Target, prephenate dehydratase from Burkholderiaceae (possibly a single domain): MATIRFGTLGPSGTNHEYVTRRYIEFHGLEAEVKLFGNFDDALAAFDADEIDYLVQCAVHPDTPRVMGSNFRERFVVDTFISPSQTLAILTRKDVSKPETISLVSPATDEYADLSSYSQLIPAVSIPVAFERLMKGECDSALVYRYYFDSQPEKLRVDATIGSPDDAWIVYGRERVGAGEIVASRESVVAKQFAELQRSRR

Starting nanobody, numbered sequentially along the chain: QVQLVESGGGLVQAGGSLRLSCAASGITFFEYIMGWYRQAPGKERELVAGIIVLPGFAYYADSVKGRFTISRDNAKNTVYLQMNSLKPEDTAVYYCAAKSITDSTYKYWGQGTQVTVSS

Here is the predicted structure of the unmutated complex.
Amino acid sequence: MATIRFGTLGPSGTNHEYVTRRYIEFHGLEAEVKLFGNFDDALAAFDADEIDYLVQCAVHPDTPRVMGSNFRERFVVDTFISPSQTLAILTRKDVSKPETISLVSPATDEYADLSSYSQLIPAVSIPVAFERLMKGECDSALVYRYYFDSQPEKLRVDATIGSPDDAWIVYGRERVGAGEIVASRESVVAKQFAELQRSRR
Amino acid sequence: QVQLVESGGGLVQAGGSLRLSCAASGITFFEYIMGWYRQAPGKERELVAGIIVLPGFAYYADSVKGRFTISRDNAKNTVYLQMNSLKPEDTAVYYCAAKSITDSTYKYWGQGTQVTVSS
Repeated sequence: MATIRFGTLGPSGTNHEYVTRRYIEFHGLEAEVKLFGNFDDALAAFDADEIDYLVQCAVHPDTPRVMGSNFRERFVVDTFISPSQTLAILTRKDVSKPETISLVSPATDEYADLSSYSQLIPAVSIPVAFERLMKGECDSALVYRYYFDSQPEKLRVDATIGSPDDAWIVYGRERVGAGEIVASRESVVAKQFAELQRSRR
Repeated sequence: QVQLVESGGGLVQAGGSLRLSCAASGITFFEYIMGWYRQAPGKERELVAGIIVLPGFAYYADSVKGRFTISRDNAKNTVYLQMNSLKPEDTAVYYCAAKSITDSTYKYWGQGTQVTVSS
């Protein structure tokens, strides 16, 4: 079977790669994943036929531009729901009352009640927030839960946040419809609509 | 069904090397943390090394840092533990373990493989 080429945002270990690999697994595909530092490079690779599909989180700041640009040649071919990687508030065990927290701000500010912290320290990425935590530059960090497993003697989990369910977009070169709604009537929510209609008062 | 199958244990002289393997099946490998634990007679089970499969971030117990290396092969769903400069105190049953990155505890364990280091 020919290997399908997916492109998405890097670096490795971040949510775009994680969710793209979940999508590949869900469909049972023989595929490779190519990571880009930004969507401009990903679009250039798509336009040069270096990738077959592009995967993007619907809430990424570039999504309106990516979706709207070149829409006669690049199409939304699928959308799906997936949470991202589980987040947690991690605190160094040597801190009894944390006062500072590093996080990707403002993107994750609403994921938890942060009112107990006197200072939020923005980080450009989750790995950077974790680095600051381990260097002692902050007391807590809102980061991937699995970082705790790497240092369970030095860290505690003050809260397990989870991840919101996100909408994800797959772009391709072949339009899948001709203007009609492309969606499944066999979806979980379609069945819930039928149940609600039978039980509505 | 999840299965973890260890191999590579055995008898080795102090200063020698061994390479343990753990083949995983029935899991979506990149969603997991894989670990090696060991238990000597009369001792508590202890972490030796772990790897967060995506992106391959490895971590170690202080007692093995610099001597042991954990790695993985994503194509084979396999985790390795390269053990160098072995000492008699490394003698133990070594267990492969797996947990989802969303779980707080390891849910899956192999049967274990004996490592014996003679002086």

The site spanned two helical stretches of the target, Glu17 to Glu25 and Arg145 to Ser150, with nearby loops around Ser12 and Gln85. The binder's CDR1 lay mostly along the first stretch, while CDR2 and CDR3 reached both. Every structure and binding effect described here is a computational prediction, not a measurement. Each mutant was made by swapping binder residues in the template, the best design up to that point.

The F57Y, T102Q mutant was predicted to gain greatly in strength over the starting design, and became the template. The binder's Thr102 had only grazed the target's Thr86. The longer Gln102 hydrogen-bonded to the target's Tyr18, Thr86 and Ser163 and to the backbone of Ser84 and Thr86. Binder position 57 stayed against the target's Ser150, so the glutamine's network seemed the likelier cause, though neither swap was tested alone.

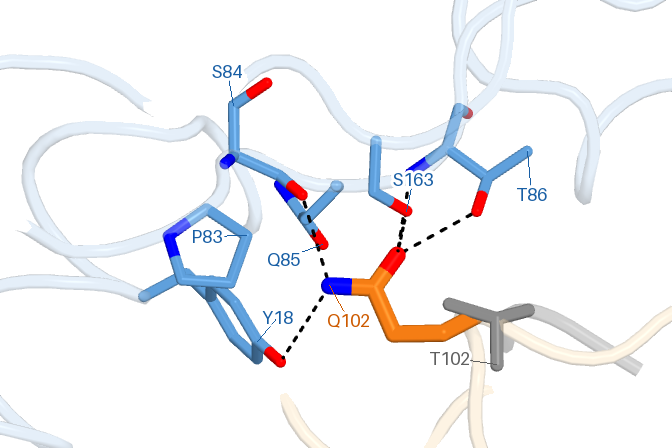
T102Q near the target's Tyr18, Ser84, Thr86 and Ser163, with the old side chain gray, the new one orange and target residues blue. The close-ups each come from a single predicted structure, whose polar contacts are dashed; the text counts only contacts that most of the models share.

With T28I and Q102W, computed affinity fell far below the template's. The mutant could not be placed reliably on the target. Tryptophan is bulky and cannot donate and accept hydrogen bonds as an amide does, so it probably broke the binder's Gln102 network, although Ile28 may have contributed.

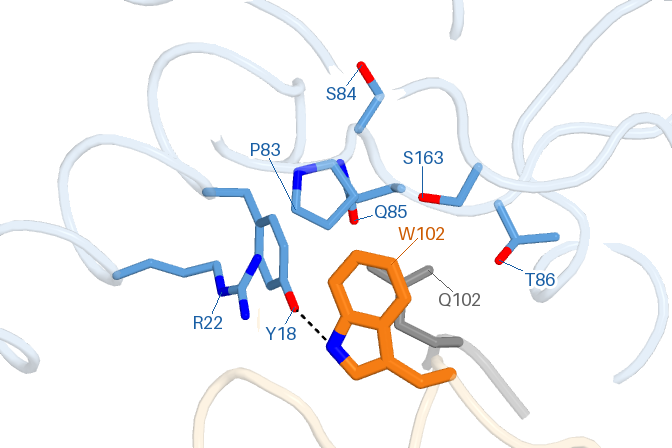
Q102W beside the target's Tyr18, Ser84, Gln85 and Thr86.

The F30M, E31I mutant was expected to bind much less tightly than the template. The binder's Phe30 had covered the target's Tyr18, Arg21 and Arg22, whereas Met30 reached only Arg21. Ile31 touched that patch but could not reproduce Glu31's hydrogen bond to Tyr18 or its salt bridge with Arg22. Nonpolar contact apparently made a poor substitute.

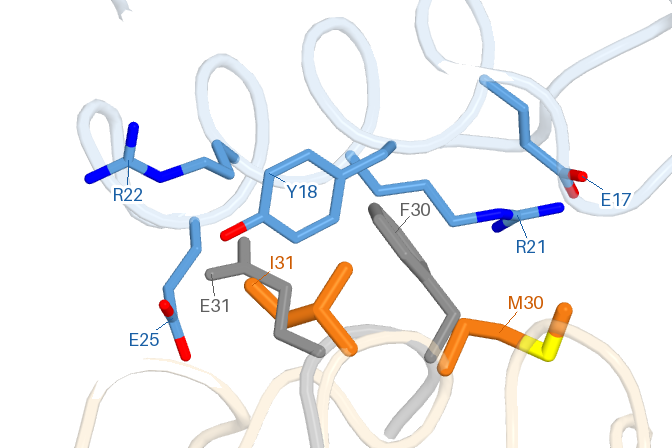
F30M and E31I near the target's Tyr18, Arg21 and Arg22, with the old binder laid onto the new pose.

The modelled interaction of the L54R, S104T mutant lost much of the template's strength. The binder's Leu54 had rested against the target's Gly13, Glu17 and Tyr18. Arg54 formed a salt bridge with Glu17 but brought its positive charge close to the target's Arg21, which may have outweighed the gain. The binder's Thr104 made firmer contact with the target's Arg145.

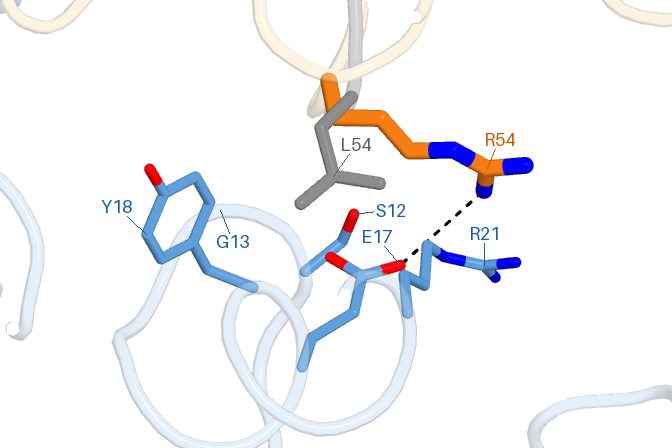
L54R among the target's Gly13, Glu17, Tyr18 and Arg21.

For F30G with Y57F, predicted affinity dropped steeply, and no trustworthy complex emerged. Glycine removed the binder's ring from the target's Tyr18, Arg21 and Arg22 and probably loosened CDR1. Phe57 had been present in the starting interface, making position 30 the stronger suspect.

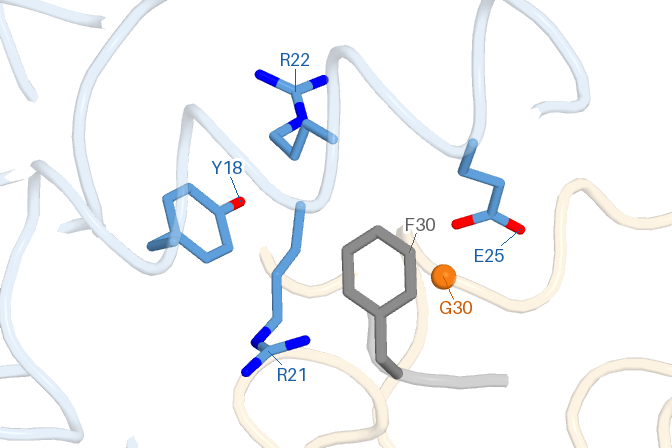
F30G facing the target's Tyr18, Arg21 and Arg22.

The T28R, E31L, P55D mutant was expected to bind far more weakly than the template. Its position on the target was uncertain, leaving no new contacts to interpret. Leucine could not have kept the polar bonds from the binder's Glu31 to the target's Tyr18 and Arg22, but any of the swaps could have contributed.

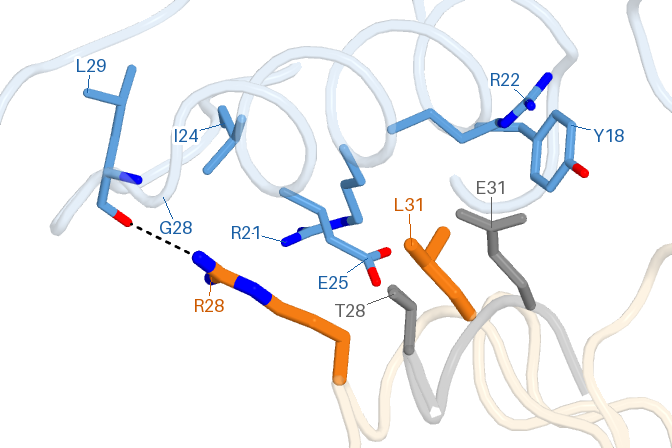
E31L and T28R along the target's Tyr18, Arg22 and Glu25.

The Y59F, S104T mutant roughly kept the template's predicted strength, and was not carried forward. The binder's Phe59 met the target's Asp149 and Ser150 just as tyrosine had, suggesting that the hydroxyl was dispensable. Thr104 again leaned on the target's Arg145. Its apparent harmlessness here pointed to L54R as the cause of the earlier loss.

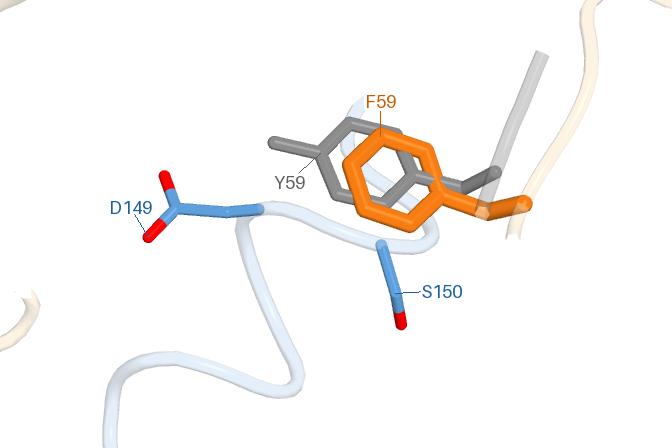
Y59F against the target's Asp149 and Ser150.

With I52T, Y57L and I101W, computed affinity decreased relative to the template. The binder's Trp101 gained a hydrogen bond to the target's Tyr18 but gave up isoleucine's contact with Tyr146. Thr52 and Leu57 added contacts with the target's Asp149 and Tyr147, respectively. The binder's Glu31 and Leu54 no longer nestled against Tyr18, so the large indole may have crowded its neighbours.

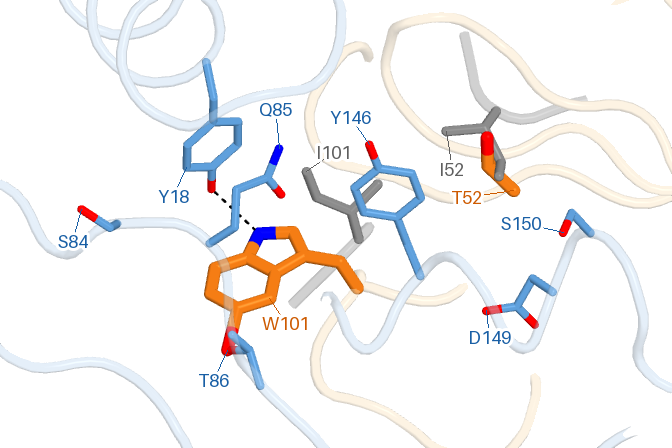
I101W and I52T near the target's Tyr18, Thr86, Tyr146 and Asp149.

The T28V, I52F, Y106E mutant was expected to bind more tightly than the template, and replaced it. The binder's Ile52 had touched only the target's Tyr146, while Phe52 also reached Tyr147 and Ser150, plausibly because a ring suited this aromatic surface. Binder position 28 stayed against the target's Glu25, and position 106 had no lasting contact before or after. The contacts pointed to Phe52 without isolating it.

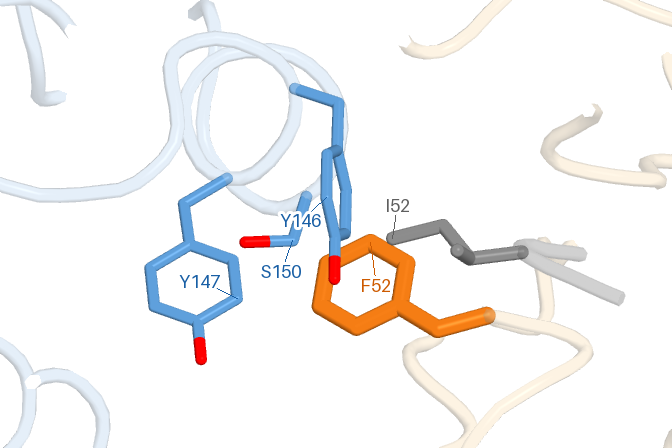
I52F against the target's Tyr146, Tyr147 and Ser150.

The modelled interaction of the F52A, L54D mutant was far weaker than the template's. The binder's Ala52 retained only the target's Tyr146. Leu54 had lain against the target's Glu17 and Arg21 in this template, but Asp54 merely brushed Ser12 and Gly13. Both swaps removed nonpolar surface, and Glu17 may also have repelled the aspartate.

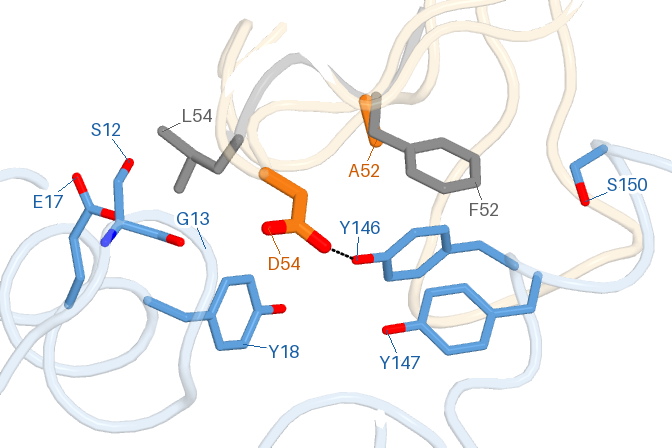
L54D and F52A near the target's Ser12, Gly13, Glu17 and Tyr146.

For E31D with I33L, predicted affinity decreased sharply despite the conservative chemistry. The binder's Asp31 kept the hydrogen bond to the target's Tyr18 and the salt bridge with Arg22, but no longer lay snugly against Tyr18. Leu33 kept the target's Asp149 and lost Tyr146. Side-chain length and branching therefore seemed to matter beside these tyrosines.

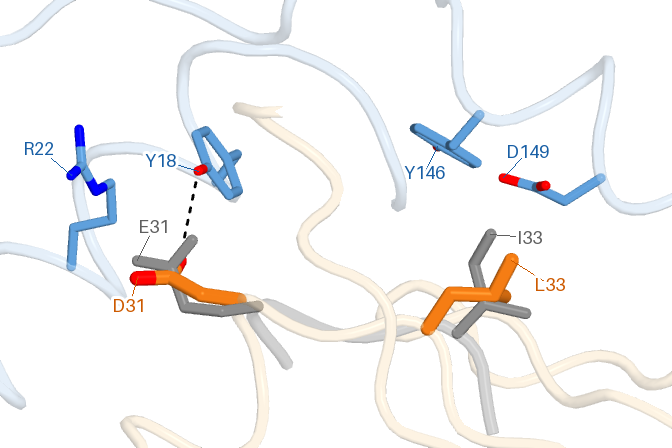
E31D and I33L with the target's Tyr18, Arg22, Tyr146 and Asp149.

The V28A, E31M mutant was expected to bind less tightly than the template. The binder's Ala28 still met the target's Glu25, but Met31 only skimmed Tyr18 and Arg22. Methionine offered length without a carboxylate, and the missing hydrogen bond and salt bridge were the likeliest explanation.

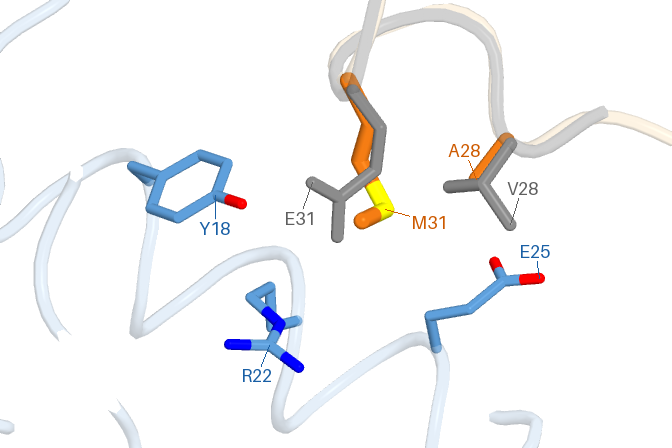
E31M and V28A near the target's Tyr18, Arg22 and Glu25.

The F30E, K99H mutant suffered a large loss of predicted strength and had no dependable placement. The binder's Lys99 had scarcely reached the target's Asp149 in this template, so suspicion fell mainly on position 30. Glutamate might seem a good partner for the target's Arg21 and Arg22, but it lacked the flat face that phenylalanine had laid across them and Tyr18.

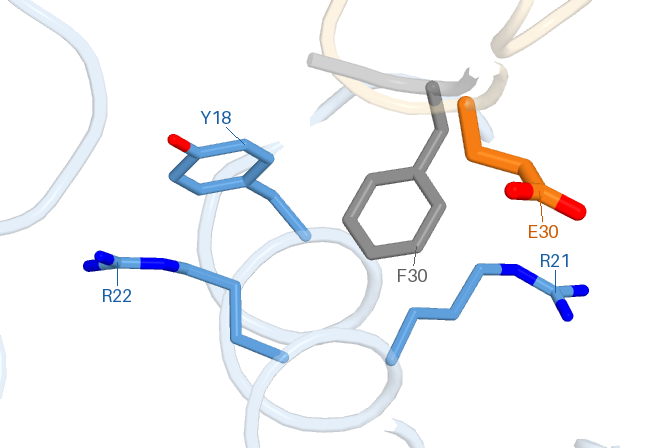
F30E near the target's Tyr18, Arg21 and Arg22, with the mutant laid onto the template's pose.

With I33T, L54Y and Y59E, computed affinity ended far below the template's. The binder's Thr33 lost the target's Asp149 and hardly reached Tyr146. Glu59 shifted from the target's Asp149 toward Gln151, perhaps through charge repulsion. Tyr54 kept leucine's contacts with the target's Glu17 and Arg21, so its share of the loss was unclear.

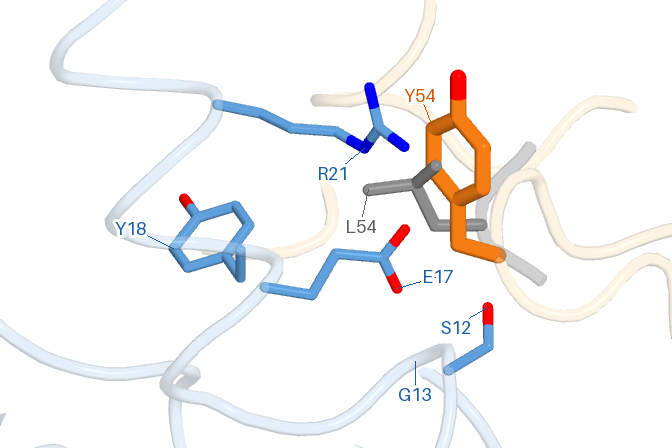
L54Y beside the target's Glu17 and Arg21.

The V28T, E31P, S104E mutant was expected to bind much more weakly, and its binding mode remained unresolved. Proline removed the binder carboxylate that had engaged the target's Tyr18 and Arg22, and may have distorted CDR1. Any attraction between the binder's Glu104 and the target's Arg145 evidently did not compensate.

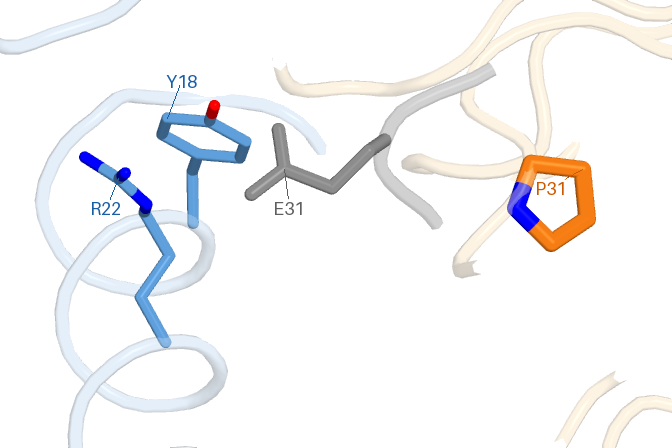
E31P near the target's Tyr18 and Arg22, with the mutant laid onto the template's pose.

The V53P, P55D mutant gained predicted strength over the template and took its place. The binder's Pro53 lightly touched the target's Tyr146, Asp55 kept Ser12 but lost Gly13, and Leu54 regained Gly13. These small shifts explained little, although moving the proline may have set CDR2 in a better shape. P55D had earlier accompanied a large loss, so that result likely reflected its companion swaps or its context.

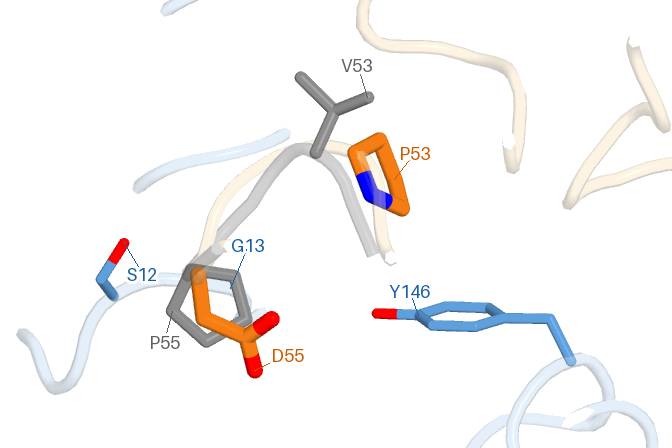
P55D and V53P near the target's Ser12, Gly13 and Tyr146.

For F52Y with K99I, predicted affinity fell far short of the template's. The binder adopted a different pose, in which Tyr52 hydrogen-bonded to the target's Arg145, Asp149 and Tyr146 backbone but left Tyr147 and Ser150. Ile99 lost lysine's faint contact with Asp149. The added hydroxyl may have fitted poorly in the original arrangement, though the lost charge could also have mattered.

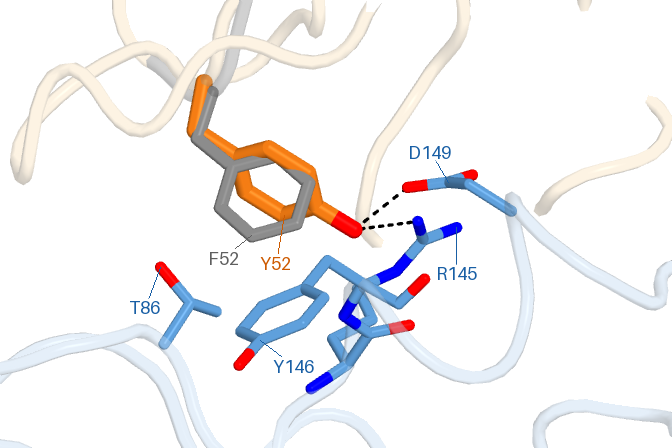
F52Y near the target's Arg145, Tyr146 and Asp149, with the old binder laid onto the new pose.

The L54H, Y59K mutant was expected to bind far less tightly than the template, and yielded no credible complex. The binder's Leu54 had fitted against the target's Gly13, Glu17 and Tyr18, with a backbone hydrogen bond to Ser12. A polar ring may have disturbed that fit, while Lys59 removed the aromatic surface facing the target's Asp149 and Ser150.

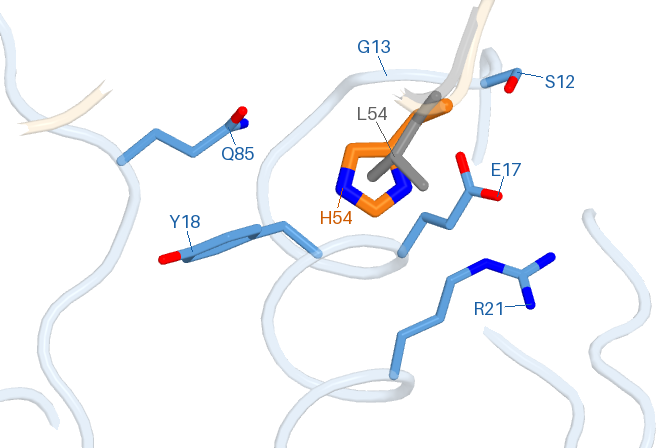
L54H near the target's Ser12, Gly13, Glu17 and Tyr18, with the mutant laid onto the template's pose.

The best design was the V53P, P55D mutant, which also carried T28V, I52F, F57Y, T102Q and Y106E. It had a confidently modelled interface and was predicted to bind far better than the start.

Its sequence: QVQLVESGGGLVQAGGSLRLSCAASGIVFFEYIMGWYRQAPGKERELVAGIFPLDGYAYYADSVKGRFTISRDNAKNTVYLQMNSLKPEDTAVYYCAAKSIQDSTEKYWGQGTQVTVSS

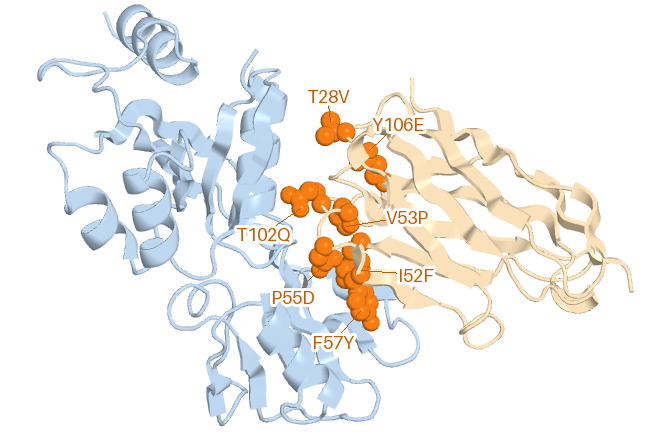
The final complex, with the target pale blue, the binder pale orange and the side chains that differ from the start as orange spheres.

The predictions favored a binder built around the target's Tyr18 and Tyr146, though the swaps came in groups and each preference is an inference. Around Tyr18, the binder did best with phenylalanine at 30 covering Arg21 and Arg22, glutamate at 31 pairing with Tyr18 and Arg22, and leucine at 54 beside Gly13 and Glu17. Glutamine at 102 tied the binder to the target's Ser84 to Thr86 loop. Around Tyr146, the preferred binder residues were isoleucine at 33 and 101, phenylalanine at 52, and either tyrosine or phenylalanine at 59. Proline at 53 with aspartate at 55 was favored as a pair.

The swaps to avoid were those that removed the ring at 30, shortened or neutralized the acid at 31, put charge at 54 or 59, or placed tryptophan at 101 or 102. Every mutant that altered binder position 30, 31 or 54 was predicted to bind more weakly, and new salt bridges or hydrogen bonds did not rescue designs that had lost their close fit around the target's tyrosines.